User: The target is a bacterial GatB/YqeY domain-containing protein.

Target sequence: MSLTTRIEQDYIAAYKAKDALRLGVLRLLKTAAKNLQVELMRPVTDEELATVVQKQAKQRQDSIEQFTAANRPDLAEKEAAELSILKDYLPEPLSEEELAAAIDAAIAALGVTNMSGMGKVIQSVMGDYKGRVDGKAVSAAVKARLS

Starting binder sequence: GLSEEERRRLRARVSRLDQAFQRVHKALAGLAHALPPEVQHDIAIELSGSGRLSRRQRRRNRRALAELNRRIAVLQRRQERLNREIFAIEEALQ

Here is the predicted structure of the unmutated complex.
Amino acid sequence: MSLTTRIEQDYIAAYKAKDALRLGVLRLLKTAAKNLQVELMRPVTDEELATVVQKQAKQRQDSIEQFTAANRPDLAEKEAAELSILKDYLPEPLSEEELAAAIDAAIAALGVTNMSGMGKVIQSVMGDYKGRVDGKAVSAAVKARLS
Amino acid sequence: GLSEEERRRLRARVSRLDQAFQRVHKALAGLAHALPPEVQHDIAIELSGSGRLSRRQRRRNRRALAELNRRIAVLQRRQERLNREIFAIEEALQ
Repeated sequence: MSLTTRIEQDYIAAYKAKDALRLGVLRLLKTAAKNLQVELMRPVTDEELATVVQKQAKQRQDSIEQFTAANRPDLAEKEAAELSILKDYLPEPLSEEELAAAIDAAIAALGVTNMSGMGKVIQSVMGDYKGRVDGKAVSAAVKARLS
Repeated sequence: GLSEEERRRLRARVSRLDQAFQRVHKALAGLAHALPPEVQHDIAIELSGSGRLSRRQRRRNRRALAELNRRIAVLQRRQERLNREIFAIEEALQ
């Protein structure tokens, strides 16, 4: 089943359930997909739609951090609930062990031996596992391995 | 039921409301970054307990937070209205 079809089916289900939070999240995905389709002048692919989901999930992660820093845990909690819904449309995140292995493989493939190559390793892991890794976690783990 | 012309008009209205909903949500997300850096720093000091703020700093911070809260409340109310209107139209279309 395509990601587009799954999102549409879940929207209909959320509508029947009167699930306002889920409806809002899925509405934003559908609108972003429609806007991208208009821009491309063709149907969006599952990969393109997954990129939209990843971007919206990242936005929620950033908002959680900022609202927490502003001492607004109520708003951070709402953003976290929206993020939880968006995660249903992302591939499973790497485990700690999987992330460590991915970093080690990237270090070996790039021939990086010290902190000067940290950025290349981070870019490689973030690119290869888009939507399955957190940038802060990757950065911290890469730094720990190269320092 | 609804005629095809009425359905077409309602779908067009939902499309416009969907765009407005997206814009409001983007504006709300942007407010997460609206506090000046000096205010953010002061909040971190208070939350950590690591120092004391002057009366002037506290006044500045209260003004900035009150303004942020007002902007958030306005956008949240608009988002709620858009949700209700979209839901009502979708109910009519089914």

All structures and binding effects here are computed estimates, untested by experiment.

If the binder had lysine in place of Gln22, would it be expected to lose grip on the target?

Reply: Yes, its predicted grip loosens. Gln22, in the binder's first helix, lies against the target's Leu28 and Thr31 and hydrogen-bonds to its Asn35. Lysine only grazes Leu28 and Asn35, and added contact between the binder's Glu91 and the target's Tyr15 does not compensate. The neutral amide probably suits this partly nonpolar spot better than a long, charged side chain. The starting design remains the running best.

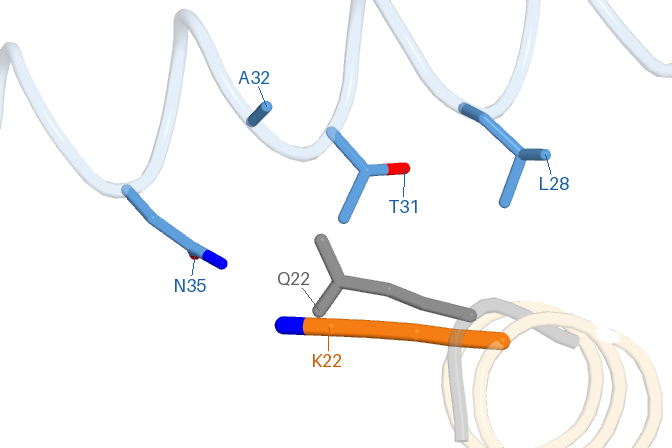
Lysine (orange) in place of the binder's Gln22 (gray), with the target's Leu28, Thr31, Ala32 and Asn35 in blue. Each close-up shows one of several predicted models, with close polar atoms joined by dashes; the text follows the consensus of the predictions, so the two can differ.

User: Could isoleucine in place of Ala32 cost the binder some of its grip?

Reply: Yes, the predicted grip loosens sharply, and the mutation is dropped. Ala32, further along the first helix, nestles against the target's Gln66 and Phe67. With isoleucine, the binder has no reliable modeled position on the target, so there are no new contacts to inspect. A likely explanation is that the helices approach too closely here to admit anything much larger than a methyl group.

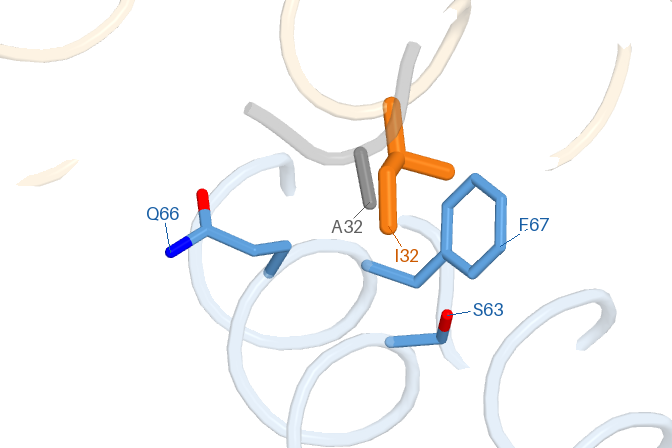
Isoleucine in place of the binder's Ala32, with the target's Ser63, Gln66 and Phe67.

User: In what direction, if any, would leucine in place of Glu90 move binding?

Reply: Steeply downward, by prediction. Glu90, near the end of the binder's third helix, rests against the target's Tyr11, hydrogen-bonds to it and forms a salt bridge with the target's Arg27. The leucine design yields no trustworthy complex. Leucine can supply neither polar interaction, which suggests that the carboxylate is an important anchor. Glu90 stays.

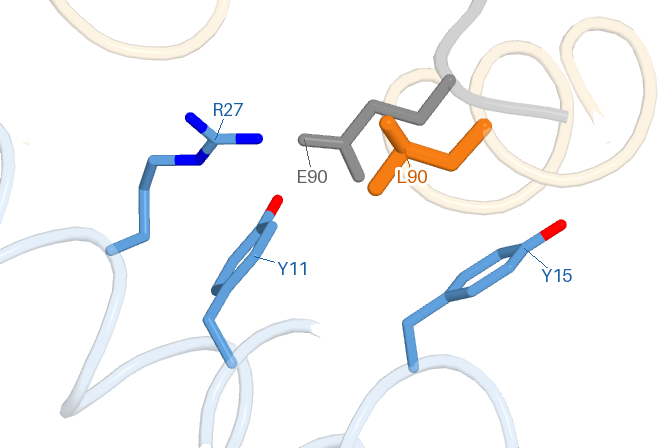
Leucine in place of the binder's Glu90, with the target's Tyr11, Tyr15 and Arg27.

User: True or false: with leucine in place of Lys26, the binder is predicted to bind less tightly than the running best.

Reply: False; it is predicted to bind more tightly, and this design becomes the running best. Lys26, in the first helix, has no consistent contact with the target, while leucine just brushes the target's Gln59. So light a touch explains little. The benefit may instead come from removing a positive charge near a target surface that carries several of its own.

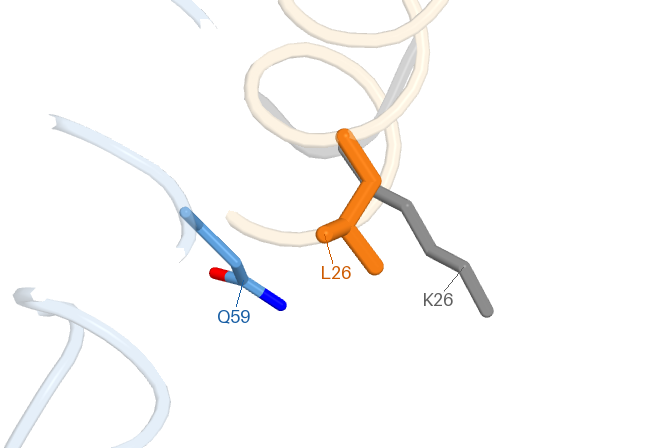
Leucine in place of the binder's Lys26, with the target's Gln59.

User: Tell me plainly whether tyrosine in place of that Leu26 helps or harms binding.

Reply: Neither, really, according to the prediction. The aromatic ring settles against the target's Gln59 more fully than leucine does, but the extra contact brings no clear benefit. This position seems to have room for bulk without rewarding it. The running best keeps Leu26.

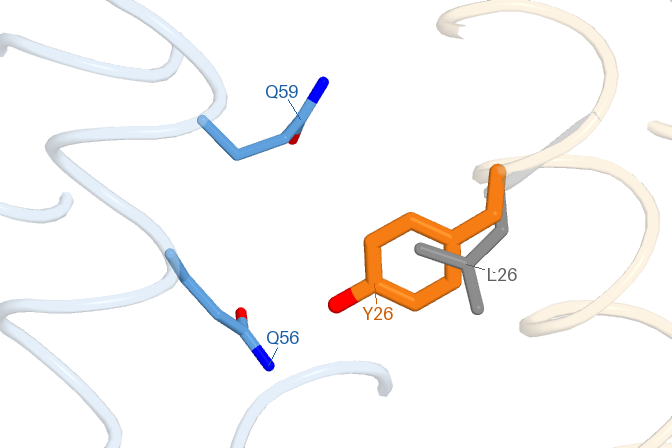
Tyrosine in place of the binder's Leu26, with the target's Gln56 and Gln59.

User: With leucine in place of Ile43, would the binder lose grip?

Reply: Yes, its modeled grip weakens. Ile43, in the second helix, sits against the target's Ala70. Leucine only skims the target's Ala69 and Ala70, and the binder's nearby Leu47 loses contact with the target's Asn71. The two side chains are equally large and similarly nonpolar, so shape probably matters: isoleucine branches closer to the backbone and may fill this spot better. Ile43 stays.

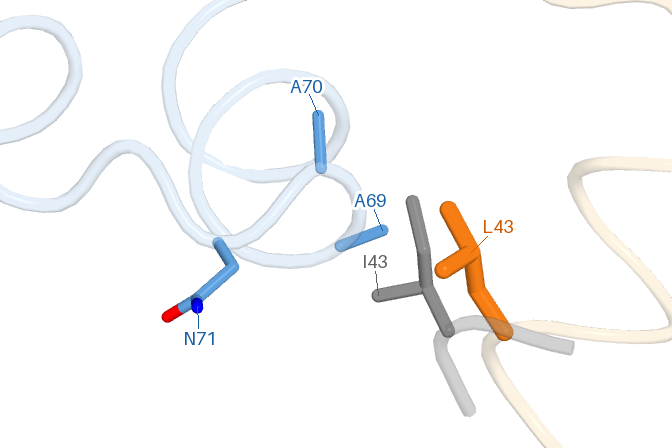
Leucine in place of the binder's Ile43, with the target's Ala69, Ala70 and Asn71.

User: Could alanine in place of Leu65 cost the binder some grip?

Reply: No, the predicted grip tightens, making this design the running best, with both Leu26 and Ala65. Position 65 is in the third helix, and neither leucine nor alanine there makes steady contact with the target. Elsewhere, the binder's Asp18 loses its close packing with the target's Arg27, though their salt bridge remains, and the binder's Ile72 parts from the target's Leu75. These contacts do not explain the gain; an effect on how the binder's own helices settle is one possibility.

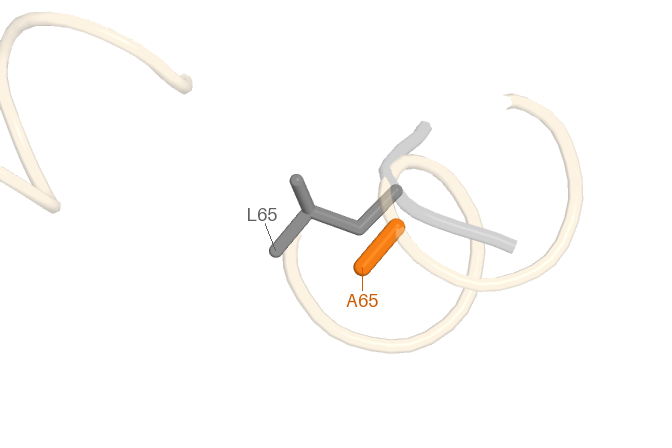
Alanine in place of the binder's Leu65, with no target residue near enough to be drawn.

User: Which way, if at all, would lysine in place of His25 move binding?

Reply: Far downward, the prediction says. In the running best, His25 of the first helix leans on the target's Leu28 and hydrogen-bonds to its Gln59. With lysine, no dependable binding arrangement emerges. A long, positively charged side chain may be hard to accommodate between the target's Leu28 and Arg60. The mutation is not carried forward.

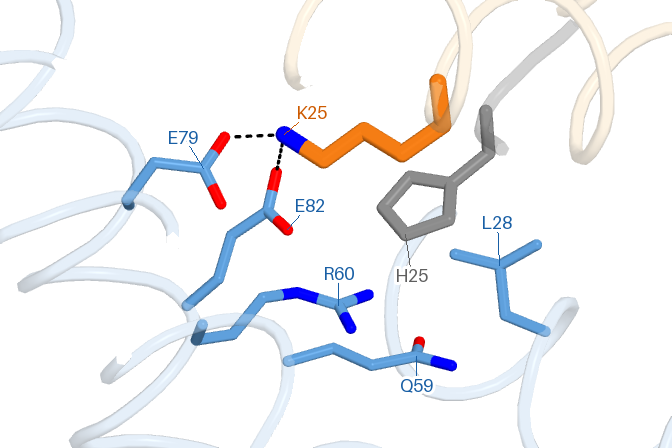
Lysine in place of the binder's His25, with the target's Leu28, Gln59, Arg60, Glu79 and Glu82.

User: True or false: the design with glutamate in place of Gln76 binds less tightly than the running best.

Reply: False; predicted binding is roughly equal. Gln76, in the third helix, has only glancing contact with the target's Leu75, whereas glutamate forms a salt bridge with the target's Lys78. The binder's Asp18, Ala32 and Ile72 also pick up contacts with the target's Thr31, Ser63 and Leu75, respectively. Salt bridges at the edge of an interface compete with water and often add little, which may be the case here. Gln76 stays.

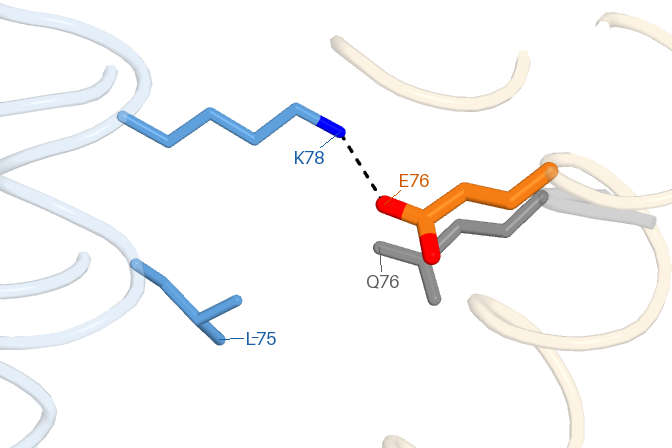
Glutamate in place of the binder's Gln76, with the target's Leu75 and Lys78.

User: Does phenylalanine in place of His33 help or harm binding?

Reply: It harms predicted binding badly. His33, in the first helix, hydrogen-bonds to the target's Asp62 and lies along its Gln66. Phenylalanine keeps the Gln66 contact but has no ring nitrogen to bond with Asp62, and the binder's neighboring Ala32 loses its own contact with Gln66. The site appears to need a ring that is also polar, so His33 is kept.

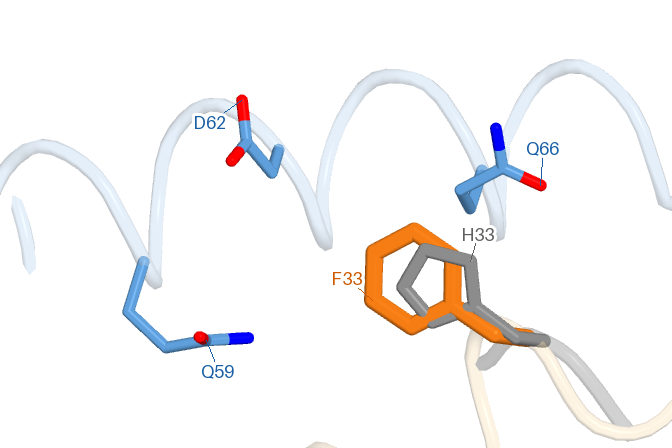
Phenylalanine in place of the binder's His33, with the target's Gln59, Asp62 and Gln66.

User: If the binder had alanine in place of His25, would its grip loosen?

Reply: No, its predicted grip stays about the same. Alanine still touches the target's Leu28 but gives up the hydrogen bond to Gln59, while the binder's Ala32 trades the target's Gln66 for Ser63. That hydrogen bond therefore looks dispensable, and the trouble with lysine here more likely comes from its charge or length than from losing histidine. The running best retains His25.

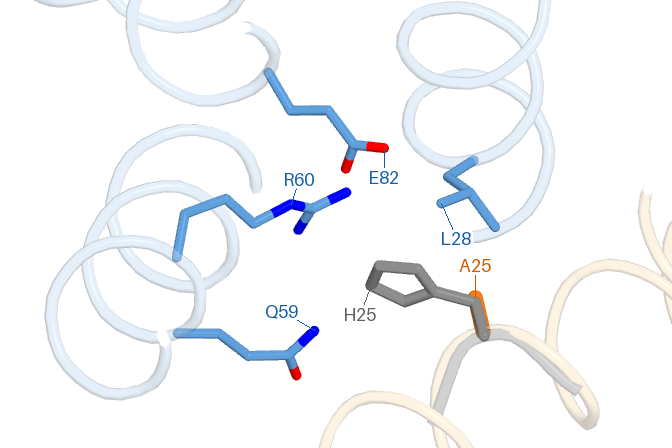
Alanine in place of the binder's His25, with the target's Leu28, Gln59, Arg60 and Glu82.

User: Could glutamate in place of Ala32 cost the binder grip?

Reply: Yes, a great deal of its predicted grip. In place of alanine's snug fit against the target's Gln66 and Phe67, there is no credible modeled complex. Nonpolar isoleucine and charged glutamate fare similarly, which points to size as the shared problem, although burying a charge could add to it. Ala32 stays.

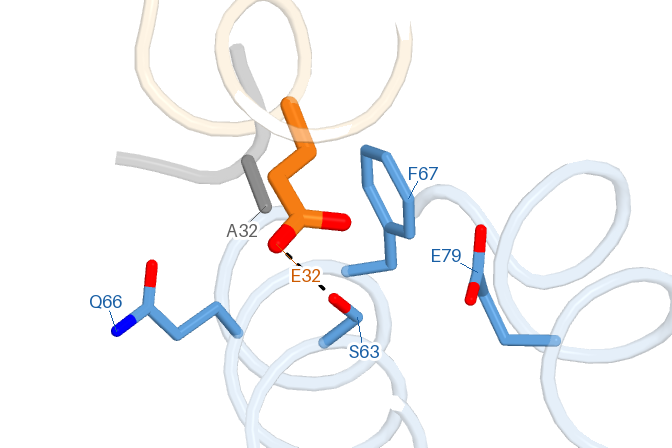
Glutamate in place of the binder's Ala32, with the target's Ser63, Gln66, Phe67 and Glu79.

User: In what direction, if any, would isoleucine in place of Ala29 shift binding?

Reply: Sharply downward, as modeled. Ala29, about one helical turn before Ala32, fits against the target's Gln59. Isoleucine, although larger, makes only faint contact with the target's Gln59 and Ser63, and the binder's His33 loses its hydrogen bond to the target's Asp62. The added bulk plausibly props the helices apart. The mutation is dropped.

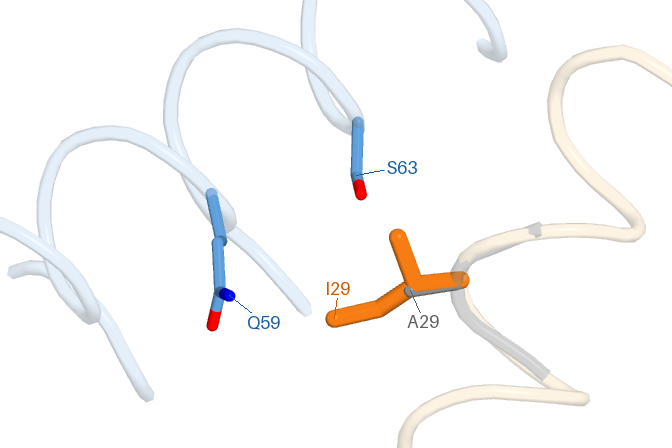
Isoleucine in place of the binder's Ala29, with the target's Gln59 and Ser63.

User: True or false: glutamine in place of Phe87 gives weaker binding than the running best.

Reply: False; the two are predicted to bind about equally. Phe87, in the third helix, rests on the target's Tyr15, and glutamine does so too. The binder's Asp18 also gains contact with the target's Thr31. Covering Tyr15 apparently does not require an aromatic ring. With no clear gain, Phe87 stays.

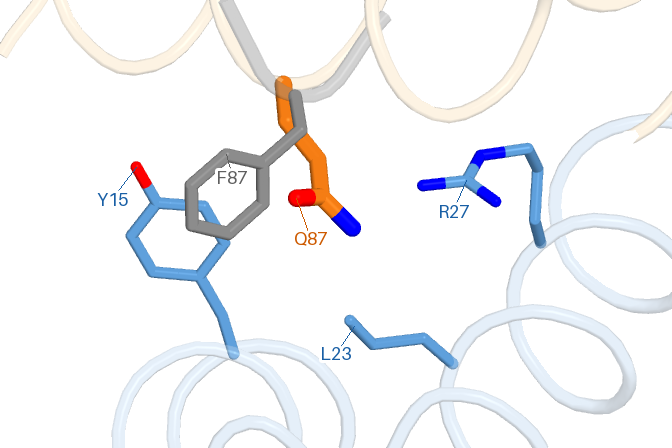
Glutamine in place of the binder's Phe87, with the target's Tyr15, Leu23 and Arg27.

User: Plainly, does histidine in place of Leu26 help or harm binding?

Reply: Neither, in the prediction, so Leu26 stays. Histidine gives up leucine's light touch on the target's Gln59. Meanwhile, the binder's His25 gains hydrogen bonds to the target's Arg60 and Glu82, and the binder's Leu35 leaves the target's Ala70. Leucine, tyrosine and histidine perform alike despite their different contacts, supporting the idea that removing lysine is what counts.

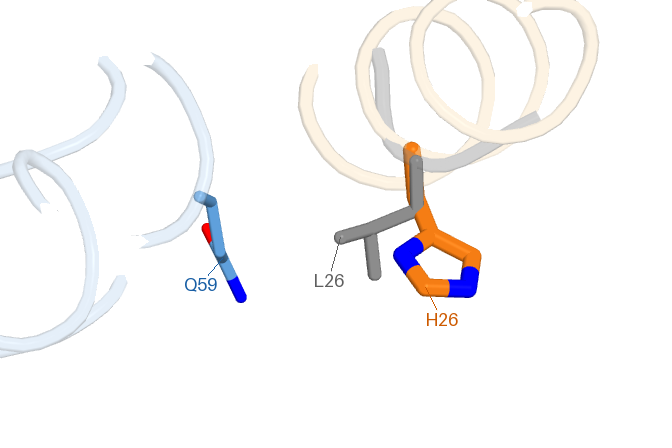
Histidine in place of the binder's Leu26, with the target's Gln59.

User: Which design is best overall?

Reply: The one with leucine in place of Lys26 and alanine in place of Leu65. It is predicted to bind far better than the starting design, and its interface is modeled with confidence.

Final binder sequence: GLSEEERRRLRARVSRLDQAFQRVHLALAGLAHALPPEVQHDIAIELSGSGRLSRRQRRRNRRAAAELNRRIAVLQRRQERLNREIFAIEEALQ

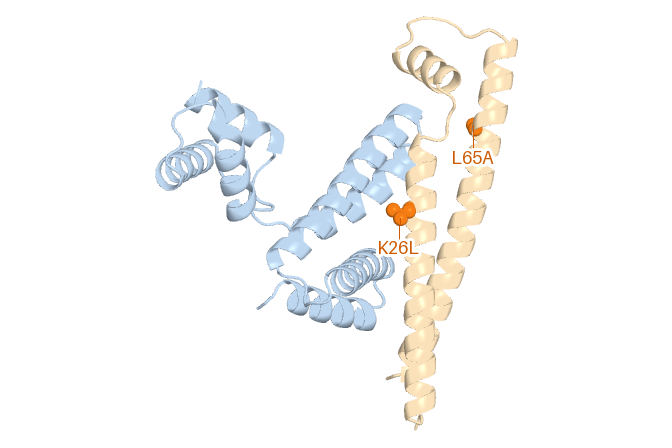
The final complex, with the target in pale blue, the binder in pale orange and the mutated Leu26 and Ala65 side chains as orange spheres.

User: What does this target want from a binder?

Reply: The predictions favor a first helix that lies close to the target, with small side chains at binder positions 29 and 32, facing the target's Gln59, Gln66 and Phe67. They favor histidine at 33 to bond with the target's Asp62, glutamine at 22 against its Leu28 and Thr31, and isoleucine at 43 against its Ala70. Glutamate is preferred at 90, beside the target's Tyr11 and Arg27. The binder's Asp18, Phe21, Asn83 and Ile86 also surround Arg27 in the model, though no mutation tests them.

There is more freedom at binder position 25 (histidine or alanine), 26 (leucine, tyrosine or histidine), 76 (glutamine or glutamate) and 87 (phenylalanine or glutamine). Away from the interface, alanine is favored over leucine at 65. The predictions argue against bulk at 29 or 32, lysine at 22, 25 or 26, leucine at 43, and nonpolar replacements for His33 or Glu90.